Researcher: The target is a SipL SPOCS domain-containing protein from Sulfobacillus acidophilus: MSTGEETCQELCTAISTVITALIDADGVCDYPVSDIPIHDVVVTGCAIASVRTFRVSDDTILVTVEAVVEFNFNAIQPDGNAVTQHAECGTTIEFLLNLLPPLTFFDQPCTPELECQAVYAGFDPQIGAEEFIVTVTGTVSCPACESAVVNVKLCPVSSES

The starting design is a 90-residue minibinder: FNEVLRELMELLEANVKLEAPGGVTKEDFKEVVRRFMRMLKEAKDRGDREELEETYDRLVRLLQRQVNAGQVSQDTVDEVLDKAEDYLNQ

Computed backbone of the complex, before any changes:
Amino acid sequence: MSTGEETCQELCTAISTVITALIDADGVCDYPVSDIPIHDVVVTGCAIASVRTFRVSDDTILVTVEAVVEFNFNAIQPDGNAVTQHAECGTTIEFLLNLLPPLTFFDQPCTPELECQAVYAGFDPQIGAEEFIVTVTGTVSCPACESAVVNVKLCPVSSES
Amino acid sequence: FNEVLRELMELLEANVKLEAPGGVTKEDFKEVVRRFMRMLKEAKDRGDREELEETYDRLVRLLQRQVNAGQVSQDTVDEVLDKAEDYLNQ
Repeated sequence: MSTGEETCQELCTAISTVITALIDADGVCDYPVSDIPIHDVVVTGCAIASVRTFRVSDDTILVTVEAVVEFNFNAIQPDGNAVTQHAECGTTIEFLLNLLPPLTFFDQPCTPELECQAVYAGFDPQIGAEEFIVTVTGTVSCPACESAVVNVKLCPVSSES
Repeated sequence: FNEVLRELMELLEANVKLEAPGGVTKEDFKEVVRRFMRMLKEAKDRGDREELEETYDRLVRLLQRQVNAGQVSQDTVDEVLDKAEDYLNQ
């Protein structure tokens, strides 16, 4: 019999899975240019600025994803020439994920796989800006595992002073 | 909510003239209204009154700009806003 203090610990077994959330979020962006005709909105990028998790309870996490929609549009100048402009629009997506027994949340990052869209909504003279609606759709996948309580022996080592 | 949205889209399809000379097509306008309605629903579901009011005000201004541009009738806009308000007051 080995020496050491025995404790019960909850460990991930070999089985893991991924909990996936479907997302579909919209945001409004004001781009302060003069009231001019806007054409040809084209998304050029769909970037993830951050993914954060926060444990709310033993079986629930809050996931926060900050996404940036990058897009171009053509602004028709008074002389009739089109000038391509670049814009970025951020949006924040928050949701809760629940762990179903026997699943246990562990500290691994969630993986978003997102698609982005942008639509021109016209000039708003009250704000003095061209308005765009951005939409972020897709999935956020968070790893989880099955756990078991096992009895482990810990070999205490103490070194002080 | 899906039924309210479907009714709104049919109403806009039948009553909005929009041609692309100003950079907004009829399809883009319908999509913008759809997305505002979704944002109103999400704000209502969260109980976020500030976002709800701001989003509604943006929708009203959007619709009024199209009336002022002669692209849609005030009667159509009044009906859209009535349907939106009826939903929000459920």

Where do they meet?

Modeller: Mainly where binder helices 2 and 3 lie against the target's strands. There the target has a hydrophobic patch of Val28, Val119, Ala121 and Ile133, bordered by the acidic Asp24, Asp26, Asp30, Asp124 and Glu131. All structures and binding effects here are computed estimates, untested by experiment.

Researcher: Binder Arg38 forms salt bridges with target Asp24 and Asp26, while binder Leu62 grazes target Ala121. Is R38L with L62V expected to enhance or reduce affinity?

Modeller: It is expected to reduce it. The variant has no reliable docked arrangement. Leu38 lacks the charge and Val62 has a shorter reach, but their effects cannot be separated.

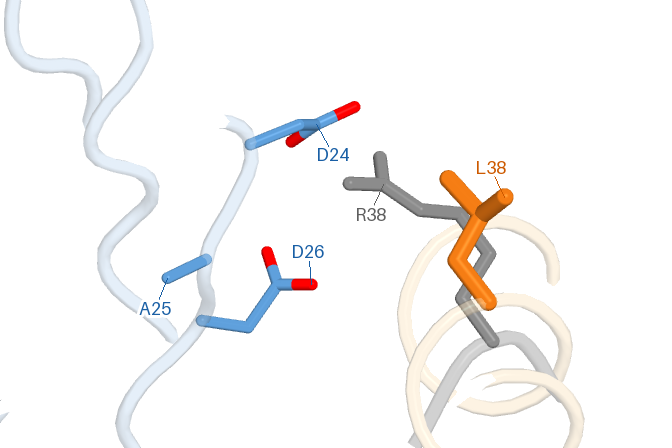
R38L near target Asp24 and Asp26, with the old side chain gray, the new one orange and target residues blue. These views use one predicted model apiece and draw its polar contacts as dashes; the description keeps to bonds found in a majority of the models.

Researcher: Binder Arg35, in helix 2, pairs with target Asp26, hydrogen-bonds to Thr135 and rests on Ile133. Would R35Q tighten or loosen the grip?

Modeller: Loosen it, by prediction, leaving the placement uncertain. Glutamine is shorter and neutral, so it probably cannot serve all those partners.

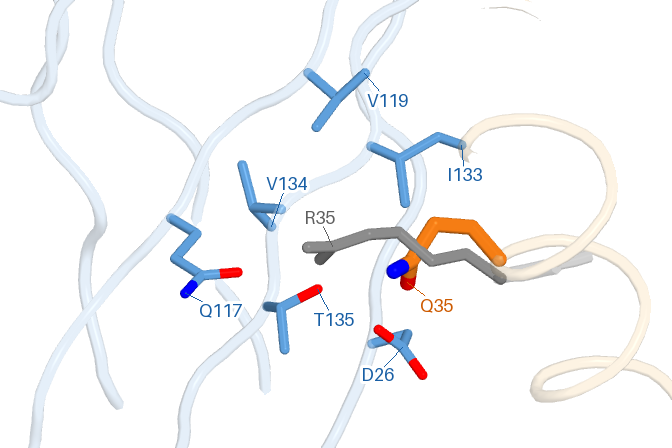
R35Q overlaid on the earlier pose, near target Asp26, Ile133 and Thr135.

Researcher: In helix 3, binder Arg65 bridges target Asp124 and Glu131 and hydrogen-bonds to the backbone of Ala121 and Phe123. Is the R65Q variant stronger or weaker than the incumbent, our best design so far?

Modeller: Weaker, in the model, and no dependable complex emerges. Arginine's charged tip can engage acids and backbone carbonyls together, which an amide is unlikely to match.

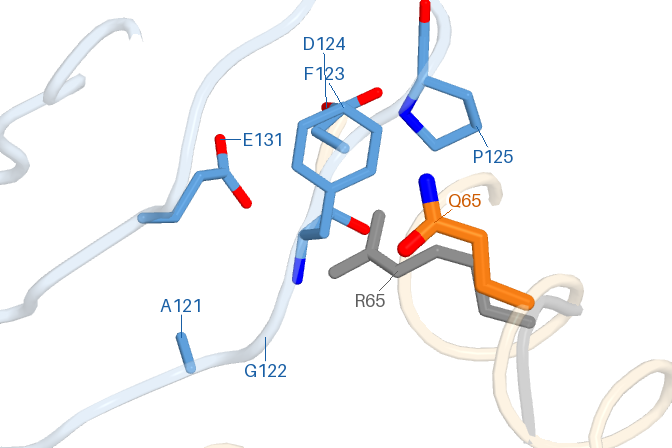
R65Q overlaid on the earlier pose, near target Ala121, Phe123, Asp124 and Glu131.

Researcher: Binder Glu51, also in helix 3, has no lasting target contact. Would E51R mature affinity?

Modeller: Yes, it is predicted to, and this variant becomes the incumbent. Arg51 brushes target Asp26, and binder Met39 gains packing against target Ile133. With so little direct contact, the benefit may come from reversing a negative charge near an acidic surface.

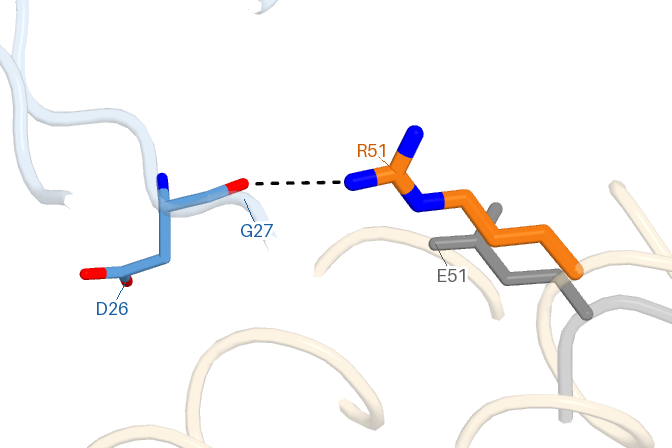
E51R beside target Asp26 and Gly27.

Researcher: How does T25N with R51E alter the interaction? Binder Thr25 is a loop residue without a steady target partner, and Arg51 has that light contact with Asp26.

Modeller: The predicted interaction is greatly diminished, so Arg51 stays. Neither new residue engages the target. Binder Met39 loses target Ile133, and a backbone hydrogen bond between binder Gly22 and target His39 disappears. Restoring the acid plausibly hurts, though T25N may contribute.

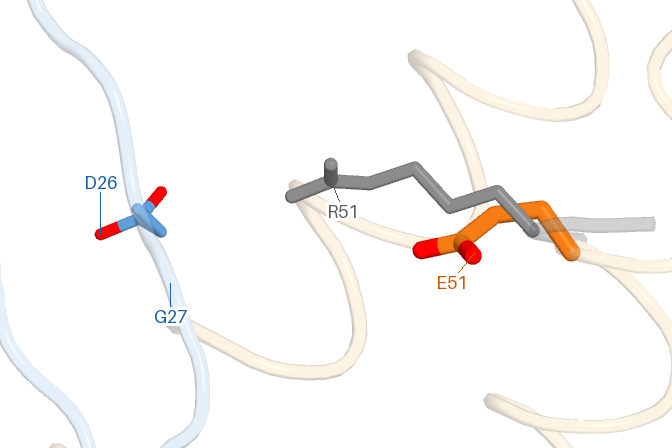
R51E beside target Asp26 and Gly27.

Researcher: Binder Arg61, in helix 3, forms a salt bridge with target Asp124 and leans on Gln126. Is R61K expected to enhance or reduce affinity?

Modeller: It is expected to reduce it sharply, with no trustworthy docking. Lysine keeps the charge, so arginine's reach or its flat, hydrogen-bonding tip seems to matter.

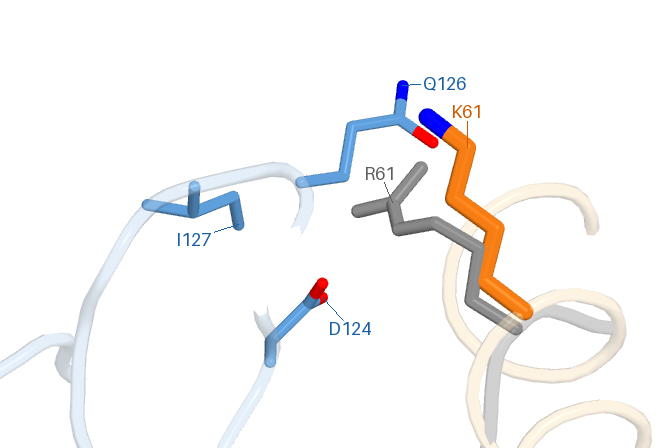
R61K overlaid on the earlier pose, near target Asp124, Gln126 and Ile127.

Researcher: On the same helix, binder Arg58 lies against target Val28 and pairs with Asp30 and Glu131. Would R58L tighten or loosen the grip?

Modeller: Loosen it greatly, the prediction says, and the binder finds no convincing position. Leucine might suit Val28, but would presumably leave the acids short of a partner.

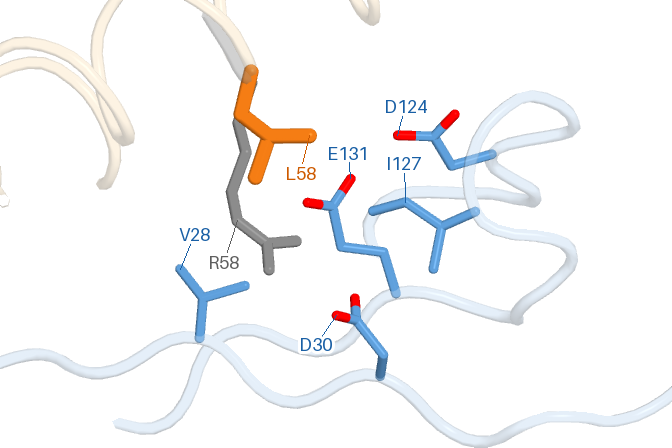
R58L overlaid on the earlier pose, near target Val28, Asp30 and Glu131.

Researcher: Binder Arg38 still bridges target Asp24 and Asp26, and Leu62 just reaches target Ala121. Is a variant with R38W and L62F stronger or weaker than the incumbent?

Modeller: Stronger, as modelled, and both mutations carry forward. Phe62 settles against Ala121, while Trp38 only skims Asp26. The bond between binder Gly22 and target His39 goes, as does binder Met39's contact with target Gly27. The phenyl ring may fill space beside the small alanine, but neither mutation can take sole credit. The salt bridges at position 38 appear dispensable in this combination.

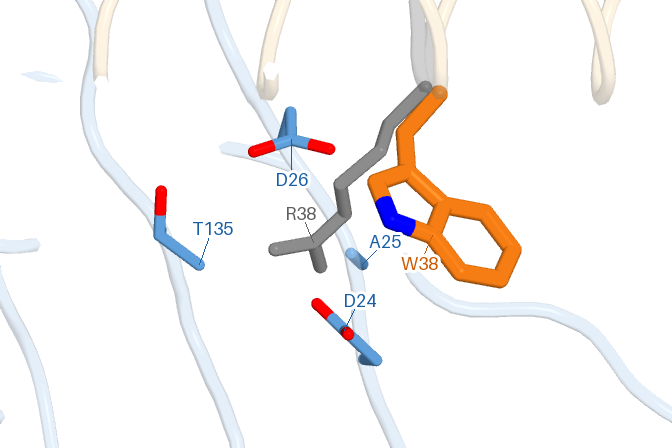
R38W near target Asp24, Asp26 and Thr135.

Researcher: Binder Leu12, in helix 1, makes no regular target contact. Would L12A count as affinity-maturing?

Modeller: No, predicted affinity stays flat, and Leu12 remains. Alanine makes no contact either, consistent with a position outside the interface.

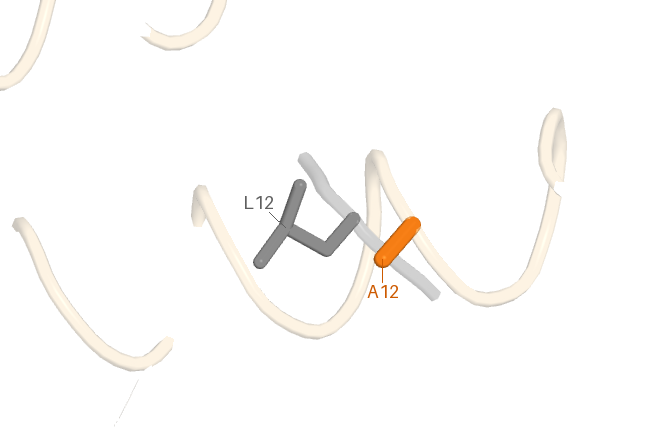
L12A, with no target residue close enough to draw.

Researcher: Binder Asp28, in helix 2, rests on target Val119. How does D28E alter the interaction?

Modeller: It leaves the computed strength about the same, so Asp28 stays. Glu28 reaches target Tyr120 as well as Val119, but binder Arg35 and Arg61 lose packing against target Asp26 and Asp124, respectively. Those changes may cancel.

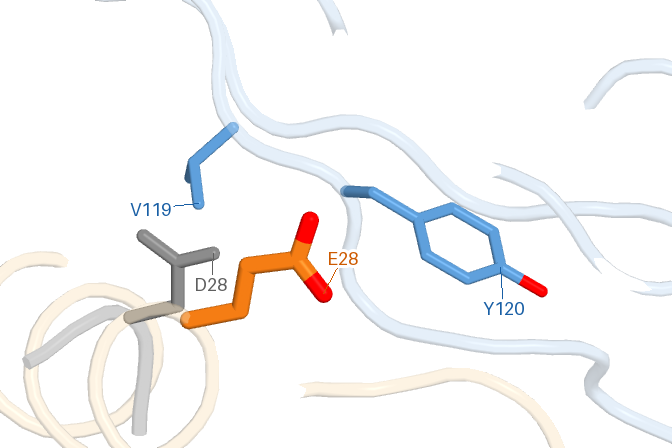
D28E beside target Val119 and Tyr120.

Researcher: Binder Met39, in helix 2, touches target Asp26, Val28 and Ile133, and Phe62 covers target Ala121. Is M39V with F62I expected to enhance or reduce affinity?

Modeller: It is expected to reduce it severely, and the docking becomes unreliable. Both replacements are smaller and beta-branched, so they may leave gaps and suit helices less well. Either or both could be responsible.

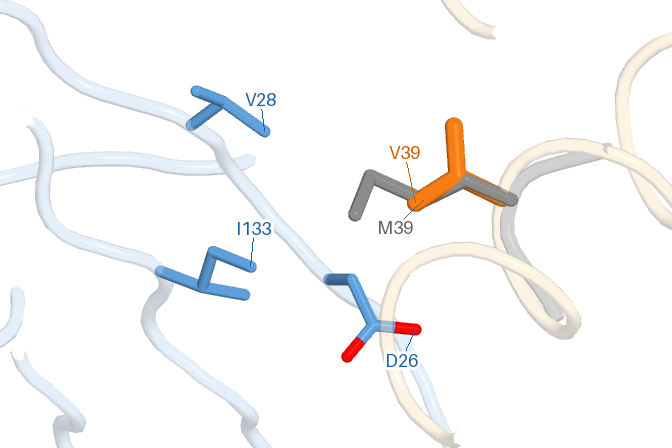
M39V overlaid on the earlier pose, near target Asp26, Val28 and Ile133.

Researcher: Binder Val32, in helix 2, nestles among target Val119, Ala121 and Ile133, while Arg58 meets target Val28, Asp30 and Glu131. Would V32D with R58K tighten or loosen the grip?

Modeller: Loosen it greatly, in the prediction. The binder sits differently, and neither new residue holds a target contact. Burying aspartate in a hydrophobic patch is probably costly, and lysine may not reproduce arginine's bridges, but neither effect is isolated.

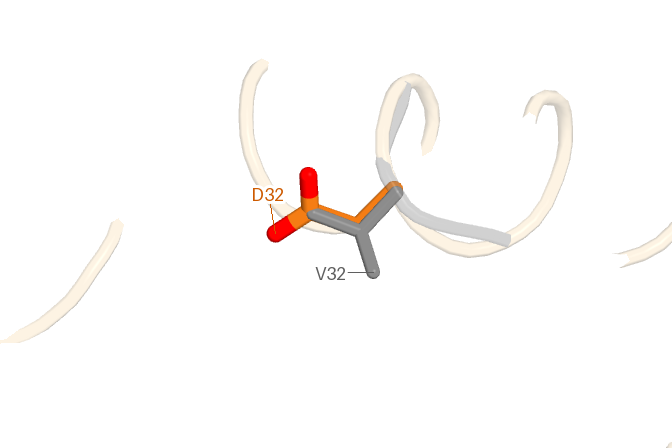
V32D with the old binder overlaid on the new pose and no target residue close enough to draw.

Researcher: Binder Glu31, in helix 2, scarcely meets target Gln117. Is the E31Q variant stronger or weaker than the incumbent?

Modeller: Stronger by prediction, and it takes over. Gln31 hydrogen-bonds to Gln117 and lies against target Val119. The amide adds a hydrogen-bond donor and removes a negative charge, and both plausibly suit this target.

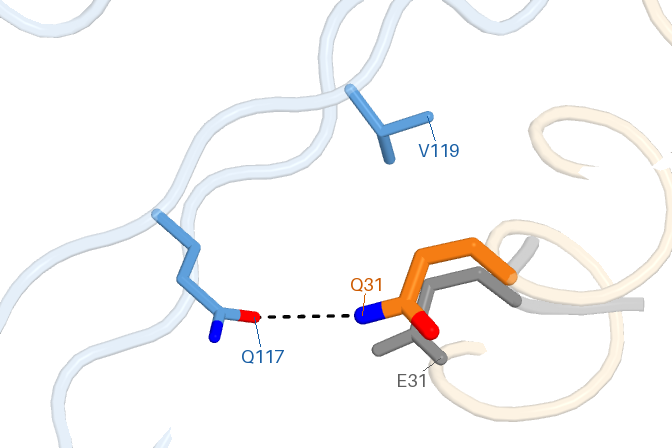
E31Q beside target Gln117 and Val119.

Researcher: Binder Tyr56, in helix 3, has no persistent target partner. Would Y56L mature affinity?

Modeller: No, computed affinity stays level, and the incumbent stands. Leu56 also stays off the target, which may be why little changes.

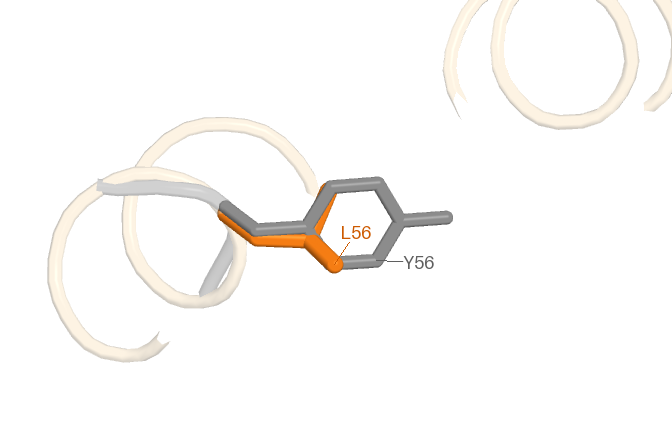
Y56L, with no target residue close enough to draw.

Researcher: Binder Glu42, in helix 2, lacks a steady target contact, as Tyr56 does. How does E42I with Y56L alter the interaction?

Modeller: The predicted interaction is enhanced, and both are kept. Neither new residue engages the target, but binder Trp38 now rests on target Asp24 and hydrogen-bonds to its backbone. Since Y56L alone is neutral, E42I is implicated, alone or in combination. Sitting a helical turn from Trp38, isoleucine may help position the ring, and it removes another acid.

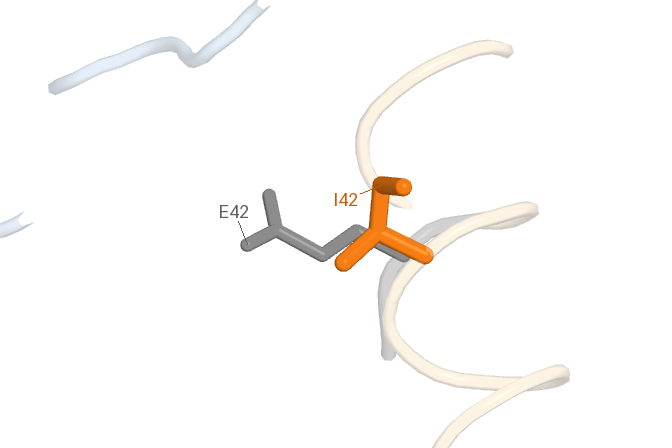
E42I, with no target residue close enough to draw.

Researcher: Binder Arg61 contacts target Asp124 and Gln126, while Arg65 holds target Asp124, Glu131 and the nearby backbone. Is R61N with R65E expected to enhance or reduce affinity?

Modeller: It is expected to reduce it drastically, with no credible bound arrangement. The pair removes positive charges and introduces an acid that probably repels the target's own.

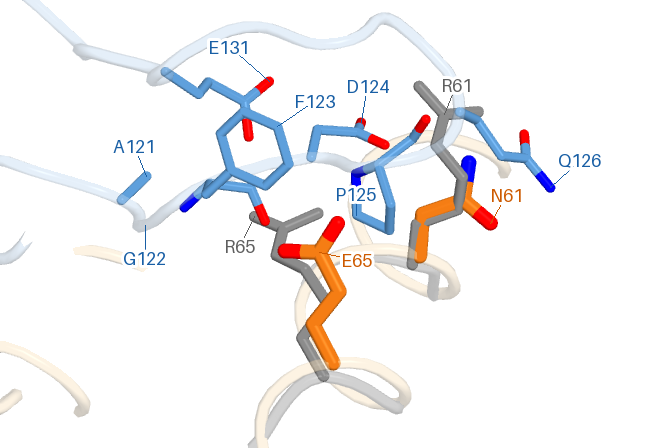
R61N and R65E overlaid on the earlier pose, near target Phe123, Asp124, Gln126 and Glu131.

Researcher: Which design is best overall?

Modeller: The one carrying E31Q, R38W, E42I, E51R, Y56L and L62F. Its interface is confidently modelled, and it is predicted to bind far better than the start. Its sequence is: FNEVLRELMELLEANVKLEAPGGVTKEDFKQVVRRFMWMLKIAKDRGDRERLEETLDRLVRFLQRQVNAGQVSQDTVDEVLDKAEDYLNQ

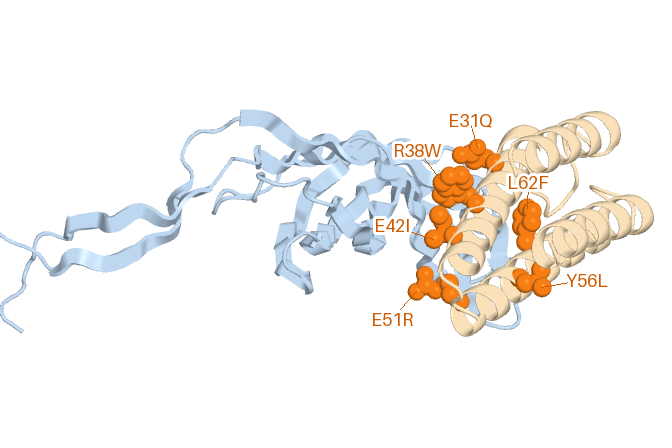
The final complex, with the target pale blue, the binder pale orange and side chains that differ from the start as orange spheres.

Researcher: What does this target want from a binder?

Modeller: The predictions favor a hydrophobic centre flanked by arginines. Binder Val32, Phe36, Met39 and Phe62 cover the patch formed by target Val28, Val119, Ala121 and Ile133. Around them, binder Arg35 pairs with target Asp24 and Asp26, Arg58 with Asp30 and Glu131, Arg61 with Asp124, and Arg65 with Asp124, Glu131 and the backbone.

At the edges, they favor shedding negative charge, with glutamine at binder position 31, isoleucine at 42 and arginine at 51. Gln31 retains its packing against target Val119 in the final model, though not its hydrogen bond. Tryptophan at 38 is favored together with phenylalanine at 62.

They argue against replacing Arg35, Arg58, Arg61 or Arg65, and even lysine falls short at 61. Less directly, because the evidence comes from paired mutations, they also disfavor shrinking the central side chains or placing an acid among them.